# Editing a minibinder against a DUF4145 domain-containing protein

An arginine stands out on one helix of the target, a DUF4145 domain-containing protein. Beside it lies a patch of alanines and leucine, bordered by charged residues and a short loop.

Target sequence: MGKFPDWEWWPQVGVSREFEDVPSHISDAASEAHRCFSIQAYRGATALARAVIEASAKEVGITKGVLHKKIEDMEKAGHVRAHIREAAHEVRHLGNEVAHGDFVEPVAKDEAEEALALMAEVLQEVFQSPARVRRVRDKREAKAAARAT

Starting minibinder, 93 residues: MDIEKLKEIKEEIEEIISKGLDEESSKEVSRLLKELIQIGWKNVTEEQREEFIEIVLDNIDTLNQLIILKQAPLLKGLASDFMDNIIDILEKQ

This is the structural model for those sequences.
């Protein structure tokens, strides 16, 4: 089959992802998690993904207790549906893998990839989807107001 | 007394993070967080030990990674919440 370039000679350049409608301090960290992933810094990527979930809880006013409780409280307060609560818990688990014995176990690529994907789903639920709904509603209401004049 | 010391350490940590992190200030944040945890541990009751340990174990790896990455915006918020959780345990006495 066709050859891909030998990536060993390819300069390693971090590749980020943009997160519109997410508060900048959170979106910057989520983009950094993708940059970490792109340079094979998988533990950094998963740690940032977990931190992004916790910062999202804080952003919506949930600041008390351990992350497990914060994630439960996000669903109870209506910020995430049950499926997204479950996604947030998986990010919590993947980012909370600690040393076994006297070593920190390496984070596998597929684990980091899943953590980033699930993090993105949480950000979409907490921030991006509500922002999109608000924009659609505001446009509809502005049209209605304009017709009434 | 010891709650007031914890609050003083919290304010110092928050001030350091607010100025941005470099190699030296990151080490100072780590040292102060360790001191805060040690003082908290000395002051929890036997009944509070499980809750204290859970909060520390839940947070310490994430905070350490944010310090290593010099992620000041997230660190400020998450460290503040962590420290408040510790102080809240002691205030329940």
């Amino acid at each position: 089959m066709g050859k891909f370039p030998d990536w060993e000679w390819w300069p390693q350049v971090g590749v980020s992802r943009e997160f519109e409608d997410v508060p900048s301090h959170i979106s910057d960290a989520a983009s950094e998690a993708h940059r970490c992933f792109s340079i094979q810094a998988y533990r950094g990527a998963t740690a940032l993904a977990r931190a992004v979930i916790e910062a999202s809880a804080k952003e919506v006013g949930i600041t008390k207790g351990v992350l497990h409780k914060k994630i439960e409280d996000m669903e109870k307060a209506g910020h995430v549906r049950a499926h997204i609560r479950e996604a947030a818990h998986e990010v919590r688990h993947l980012g909370n893998e600690v040393a076994h014995g006297d070593f920190v176990e390496p984070v596998a690529k597929d684990e980091a990839e899943e953590a980033l994907a699930l993090m993105a789903e949480v950000l979409q639920e907490v921030f991006q989807s509500p922002a999109r709904v608000r924009r659609v509603r505001d446009k509809r209401e502005a049209k209605a107001a304009a017709r009434a004049t | 007394m010891d709650i007031e010391k914890l609050k003083e350490i919290k304010e110092e940590i928050e001030e350091i993070i607010s100025k941005g992190l470099d190699e030296e200030s990151s080490k100072e944040v780590s040292r102060l967080l360790k001191e805060l945890i040690q003082i908290g541990w000395k002051n929890v009751t036997e009944e509070q030990r499980e809750e204290f340990i859970e909060i520390v174990l839940d947070n310490i790896d994430t905070l350490n990674q944010l310090i290593i990455l010099k992620q000041a915006p997230l660190l400020k918020g998450l460290a503040s919440d962590f420290m408040d959780n510790i102080i809240d345990i002691l205030e329940k006495q």

The arginine is target R50, and the binder meets this surface with helices 3 and 4 and the loop between them. All structures and binding effects here are model predictions rather than experimental findings. Each variant edits the current lead, the best binder so far, and is compared with it.

1. T62→D + N85→D. Binder T62, in helix 3, hydrogen-bonds to target R50 and rests against A51, while N85, in helix 4, only grazes the target's T63–G65 loop. The pair is predicted to be severely damaging and is dropped. No reliable binding mode emerges. Aspartate might suit the arginine, but it could be costly to bury beside target A51; neither edit is tested alone.

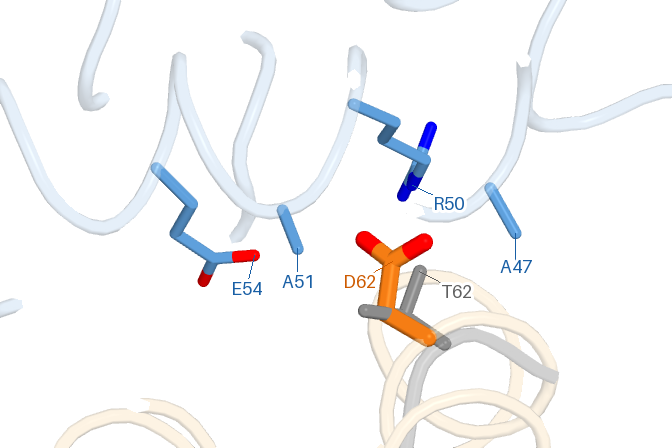
T62→D overlaid on the earlier pose, with the old side chain gray, the new one orange and target A47, R50, A51 and E54 blue. Dashes in these pictures mark polar contacts in a single prediction; a bond that most other predictions lack is treated as absent in the text.

2. G77→Q. This helix 4 glycine lies just within reach of target K58. Glutamine is predicted to be tolerated, with essentially no change, and is not kept. It hydrogen-bonds to target H25 and leans on K58, while binder D81 gains a salt bridge to target K70. These added contacts may only repay the cost of ordering a flexible side chain.

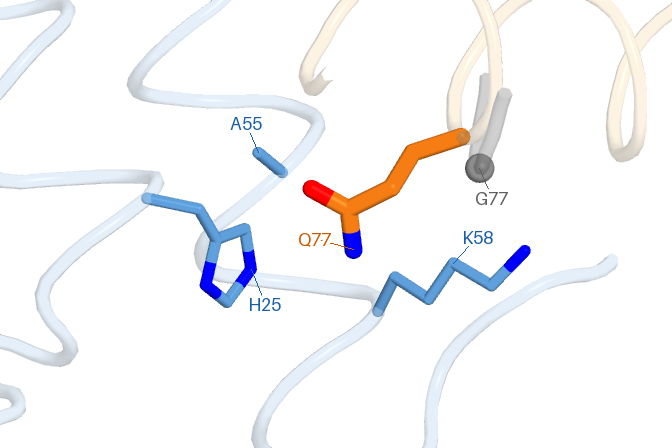
G77→Q with target H25, A55 and K58.

3. E54→N + L66→N. Both sit in helix 3, binder E54 against target V66 and binder L66 against target A51. The predicted effect is heavily damaging, so the starting design stays. The binder finds no dependable placement. Asparagine is a poor helix former and would put a polar amide on the alanine patch, so either edit could contribute.

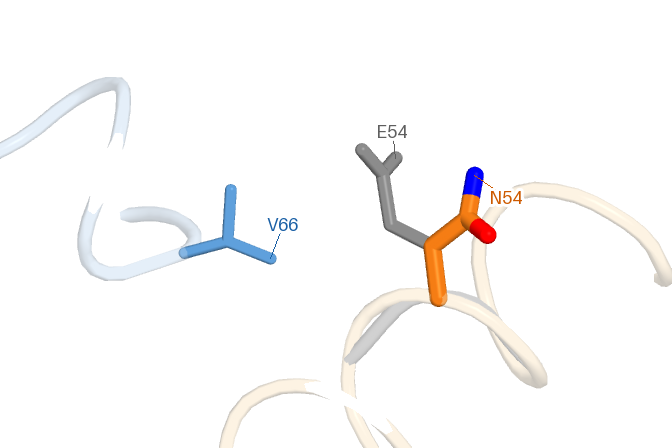
E54→N beside target V66, overlaid on the earlier pose.

4. I55→L. The helix 3 isoleucine makes only glancing contact with target V66. This edit is predicted to be strongly advantageous, and the variant becomes the current lead. L55 merely brushes target G65 and V66, but binder N85 gains a hydrogen bond to the backbone of target T63. Leucine's greater helix preference may help seat the binder against this loop, though the local contacts do not explain so large a gain.

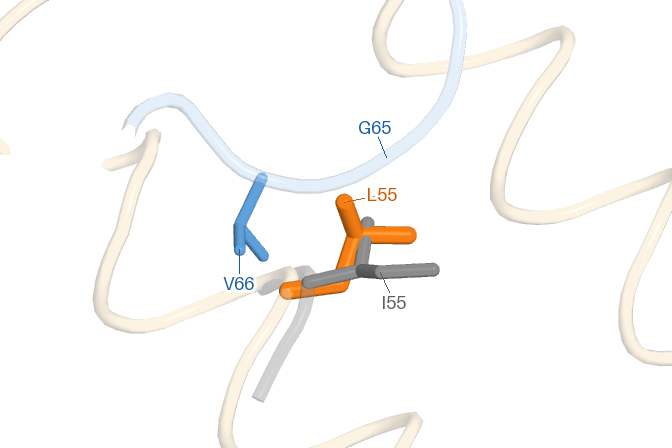
I55→L with target G65 and V66.

5. Q65→R + D81→G. In the current lead, Q65 of helix 3 lies against target R43 and A47; D81 of helix 4 forms a salt bridge with target K58 and touches T63. Together the edits are predicted to be very damaging, and neither is kept. No convincing complex forms. Plausibly the arginine repels target R43, or the glycine costs a salt bridge and loosens its helix.

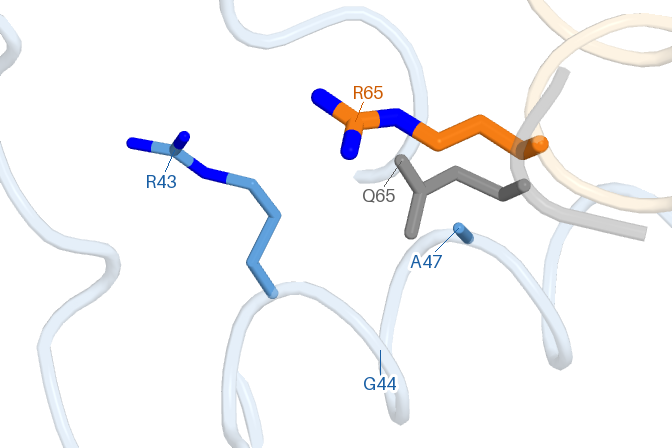
Q65→R with target R43, G44 and A47.

6. E54→R + L78→I. Binder E54 contacts target V66, and L78, in helix 4, sits on target A51 and the target's own E54. The variant is rejected, with a strongly damaging predicted effect. I78 keeps both partners, but R54 scarcely reaches target V66, and binder D61 and Q65 lose target A99 and R43, respectively. Charge reversal near a lysine-bearing target loop is a possible cause, though it is not isolated.

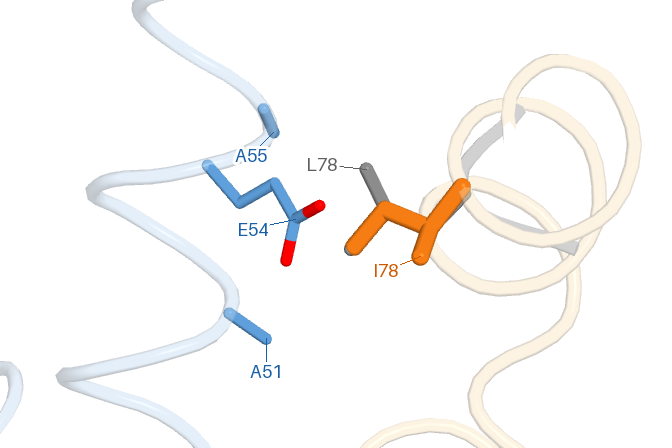
L78→I with target A51, E54 and A55.

7. L57→E. This helix 3 leucine only skims target N96. Glutamate is predicted to be highly damaging, so leucine stays. E57 has no lasting target contact, and binder L74 loses target A55. The effect may be indirect, with the new charge disturbing how the binder's own helices pack.

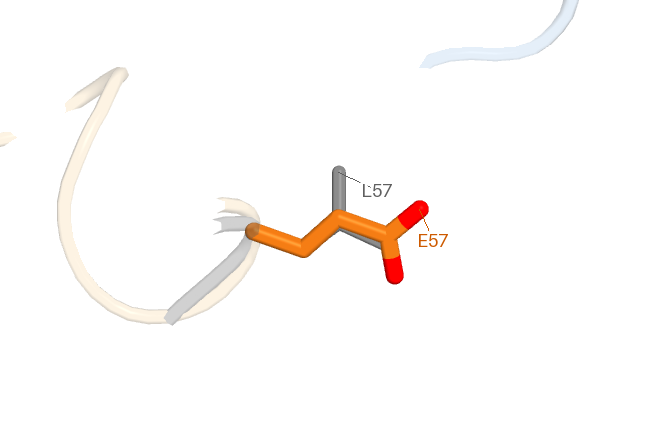
L57→E, with no target residue close enough to draw.

8. D81→K. The aspartate pairs with target K58 and lies against T63. Reversing its charge is predicted to be severely damaging, and the current lead stands. The variant has no well-defined binding mode, probably because attraction to target K58 turns into repulsion in an area that also holds target K64 and K70.

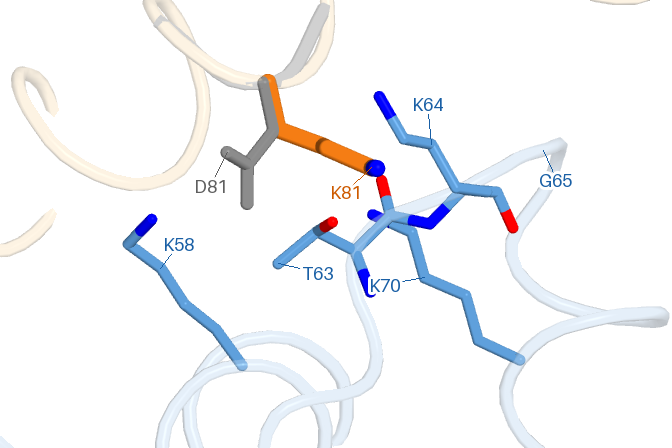
D81→K overlaid on the earlier pose, with target K58, T63, K64, G65 and K70.

9. L78→R. The leucine covers target A51 and E54. Arginine is set aside as very damaging in the prediction. The binder no longer docks reliably. Although arginine could in principle pair with target E54, a long charged side chain probably fits poorly over A51.

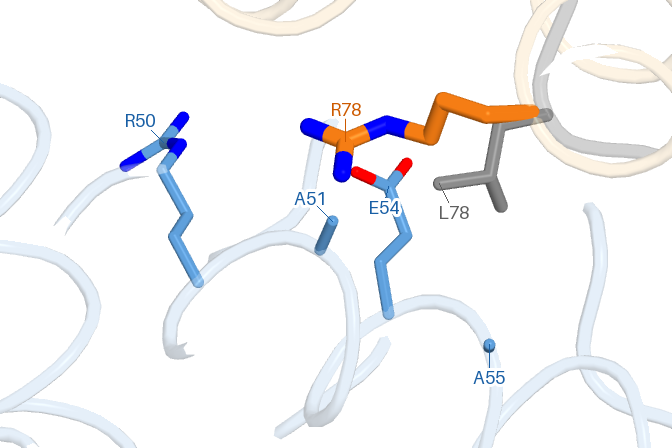
L78→R overlaid on the earlier pose, with target R50, A51, E54 and A55.

10. L78→K + D81→S. These helix 4 residues supply, respectively, packing against target A51 and E54 and the salt bridge to target K58. The combination is predicted to be strongly damaging and is discarded. No trustworthy placement results. Burying a charge and losing an ion pair are both plausible costs.

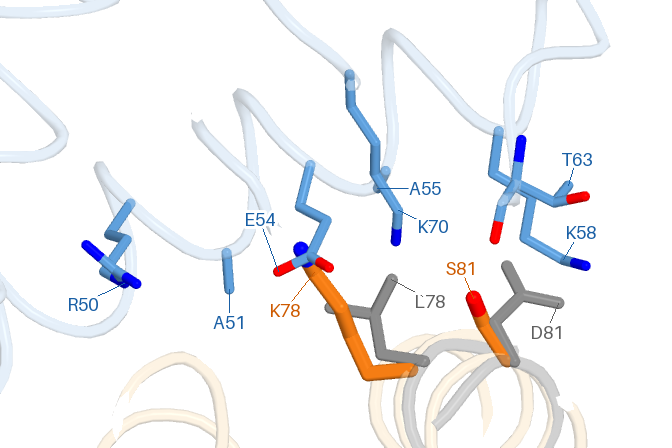
L78→K + D81→S overlaid on the earlier pose, with target residues including A51, E54, K58 and T63.

11. D58→T + L66→V. In helix 3, D58 holds target R50 through a salt bridge and a backbone hydrogen bond. It also bonds to the backbone of target L67 and touches V66, despite lying near the like-charged target E54. Binder L66 contacts target A51. The prediction is heavily damaging, and both edits are dropped. T58 only grazes target V66, and the new valine hardly reaches target L48 and A51. Binder D61 now pairs with target R50, while Q71 loses its hydrogen bond to target E32. The substitute salt bridge apparently cannot offset these losses.

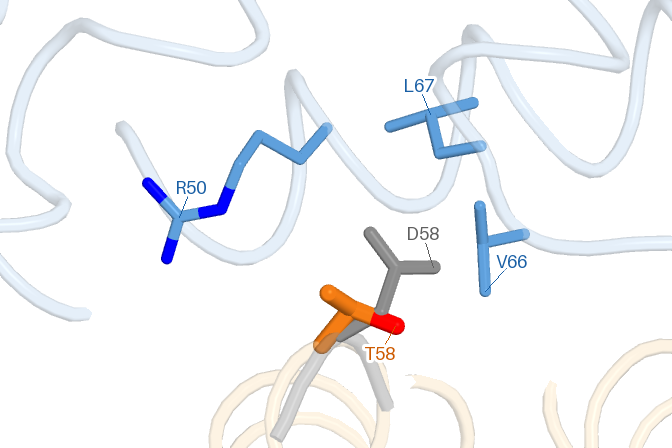
D58→T with target R50, V66 and L67.

12. L78→K. The leucine over target A51 and E54 is replaced with binder D81 left intact. Lysine alone is predicted to be severely damaging, leaving the current lead unchanged. No credible complex appears, so variant 10 did not need its serine to fare badly. Taken with variant 9, this suggests that a long, positive side chain does not suit this position.

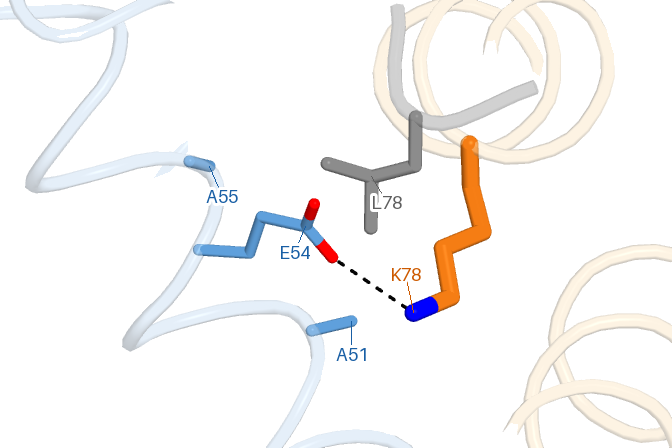
L78→K with target A51, E54 and A55.

13. Q65→Y + Q71→W. Binder Q65 touches target R43 and A47, and Q71, in the loop after helix 3, hydrogen-bonds to target E32. The aromatic pair is predicted to be highly damaging and is not retained. The binding mode becomes uncertain. The rings may be too bulky here, or the bond to target E32 may be missed.

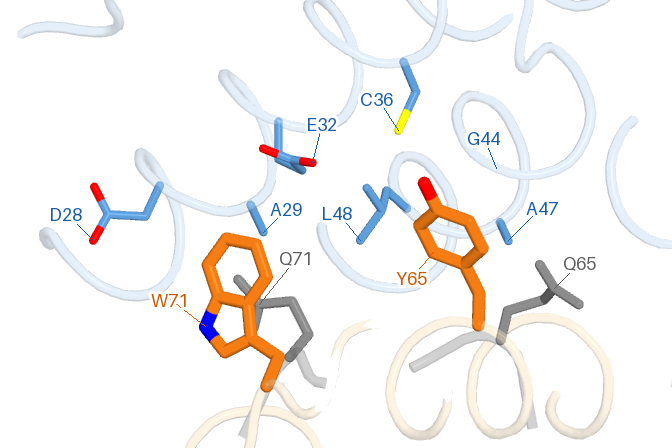
Q65→Y + Q71→W with target residues including E32, G44, A47 and L48.

14. L69→K. Near the end of helix 3, this leucine meets target L48. The edit has a very damaging predicted effect, and L69 is kept. Docking is unreliable, most likely because a charged group replaces one side of a hydrophobic contact.

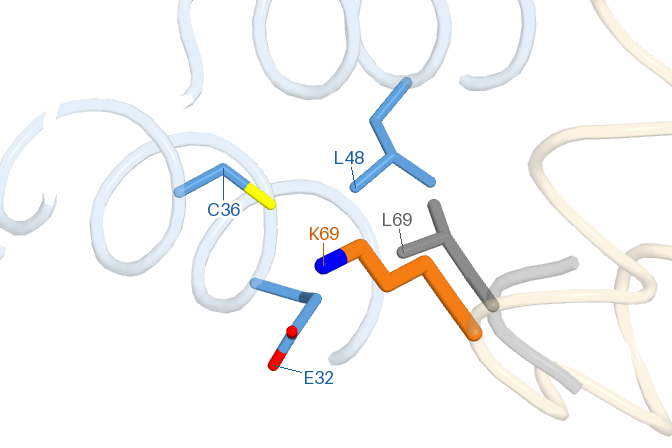
L69→K with target E32, C36 and L48.

15. L74→F. This helix 4 leucine nestles among target H25, A29, A51 and A55. Phenylalanine is predicted to be strongly damaging and is rejected. No clear placement is found. Since the side chain stays hydrophobic, shape is the likely problem: a rigid ring may not fit the hollow that leucine fills.

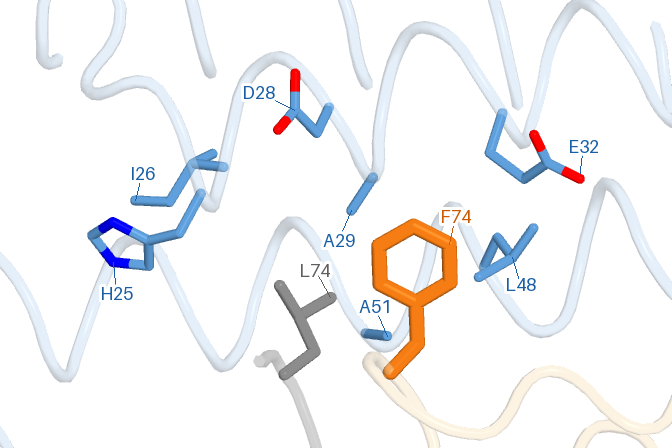
L74→F with target residues including H25, I26, A29, L48 and A51.

16. L36→F + L78→I. Binder L36, in helix 2, has no persistent target contact, while L78 rests on target A51 and E54. The pair is predicted to be highly advantageous and is carried forward. F36 stays clear of the target and I78 keeps the same partners. Binder L55 now settles against target G65 and L74 reaches target V52, although D61 loses target A99. Repacking within the binder may improve its fit. I78 also appears in variant 6, so its effect may depend on its companion, and neither edit can take the credit alone.

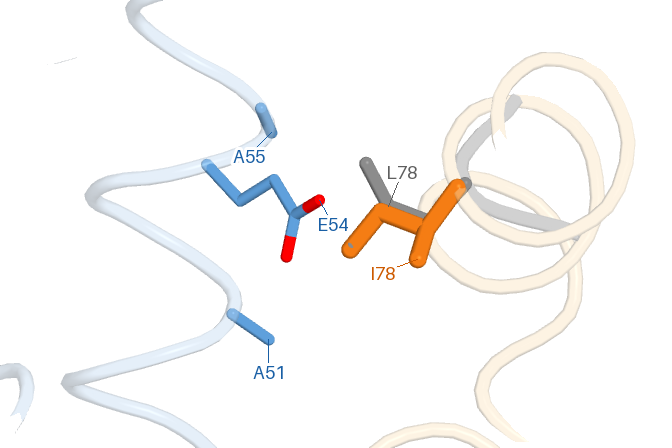
L78→I beside target A51, E54 and A55.

The best design overall is variant 16, which carries L36→F + I55→L + L78→I and is predicted to be far better than the start.

Final sequence: MDIEKLKEIKEEIEEIISKGLDEESSKEVSRLLKEFIQIGWKNVTEEQREEFIELVLDNIDTLNQLIILKQAPLLKGIASDFMDNIIDILEKQ

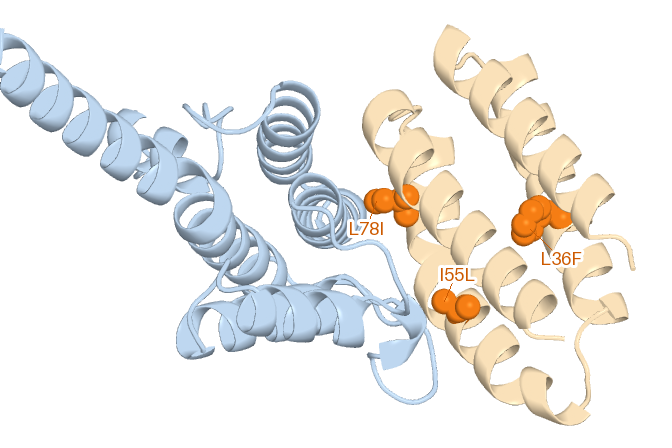
The final complex, with the target pale blue, the binder pale orange and the changed side chains F36, L55 and I78 as orange spheres.

The predictions favor a binder with an aliphatic center: L66 and L78 or I78 over target A51, L69 against target L48, and L74 in the hollow by target H25, A29 and A55. Polar residues surround that center. Binder D58 and T62 engage target R50, Q65 lies on target A47, Q71 bonds to target E32, and N85 bonds to the target's loop backbone. Binder D81 and D88 pair with target K58 and K64, although D88 is never varied.

The predicted gains come from hydrophobic swaps, L55 alone and F36 together with I78. The clearest things to avoid are positive charge at binder positions 69, 78 and 81, phenylalanine at 74 and glutamate at 57. The predictions also favor keeping binder E54, D58, T62, Q65, L66, Q71 and N85, though that evidence comes only from paired edits.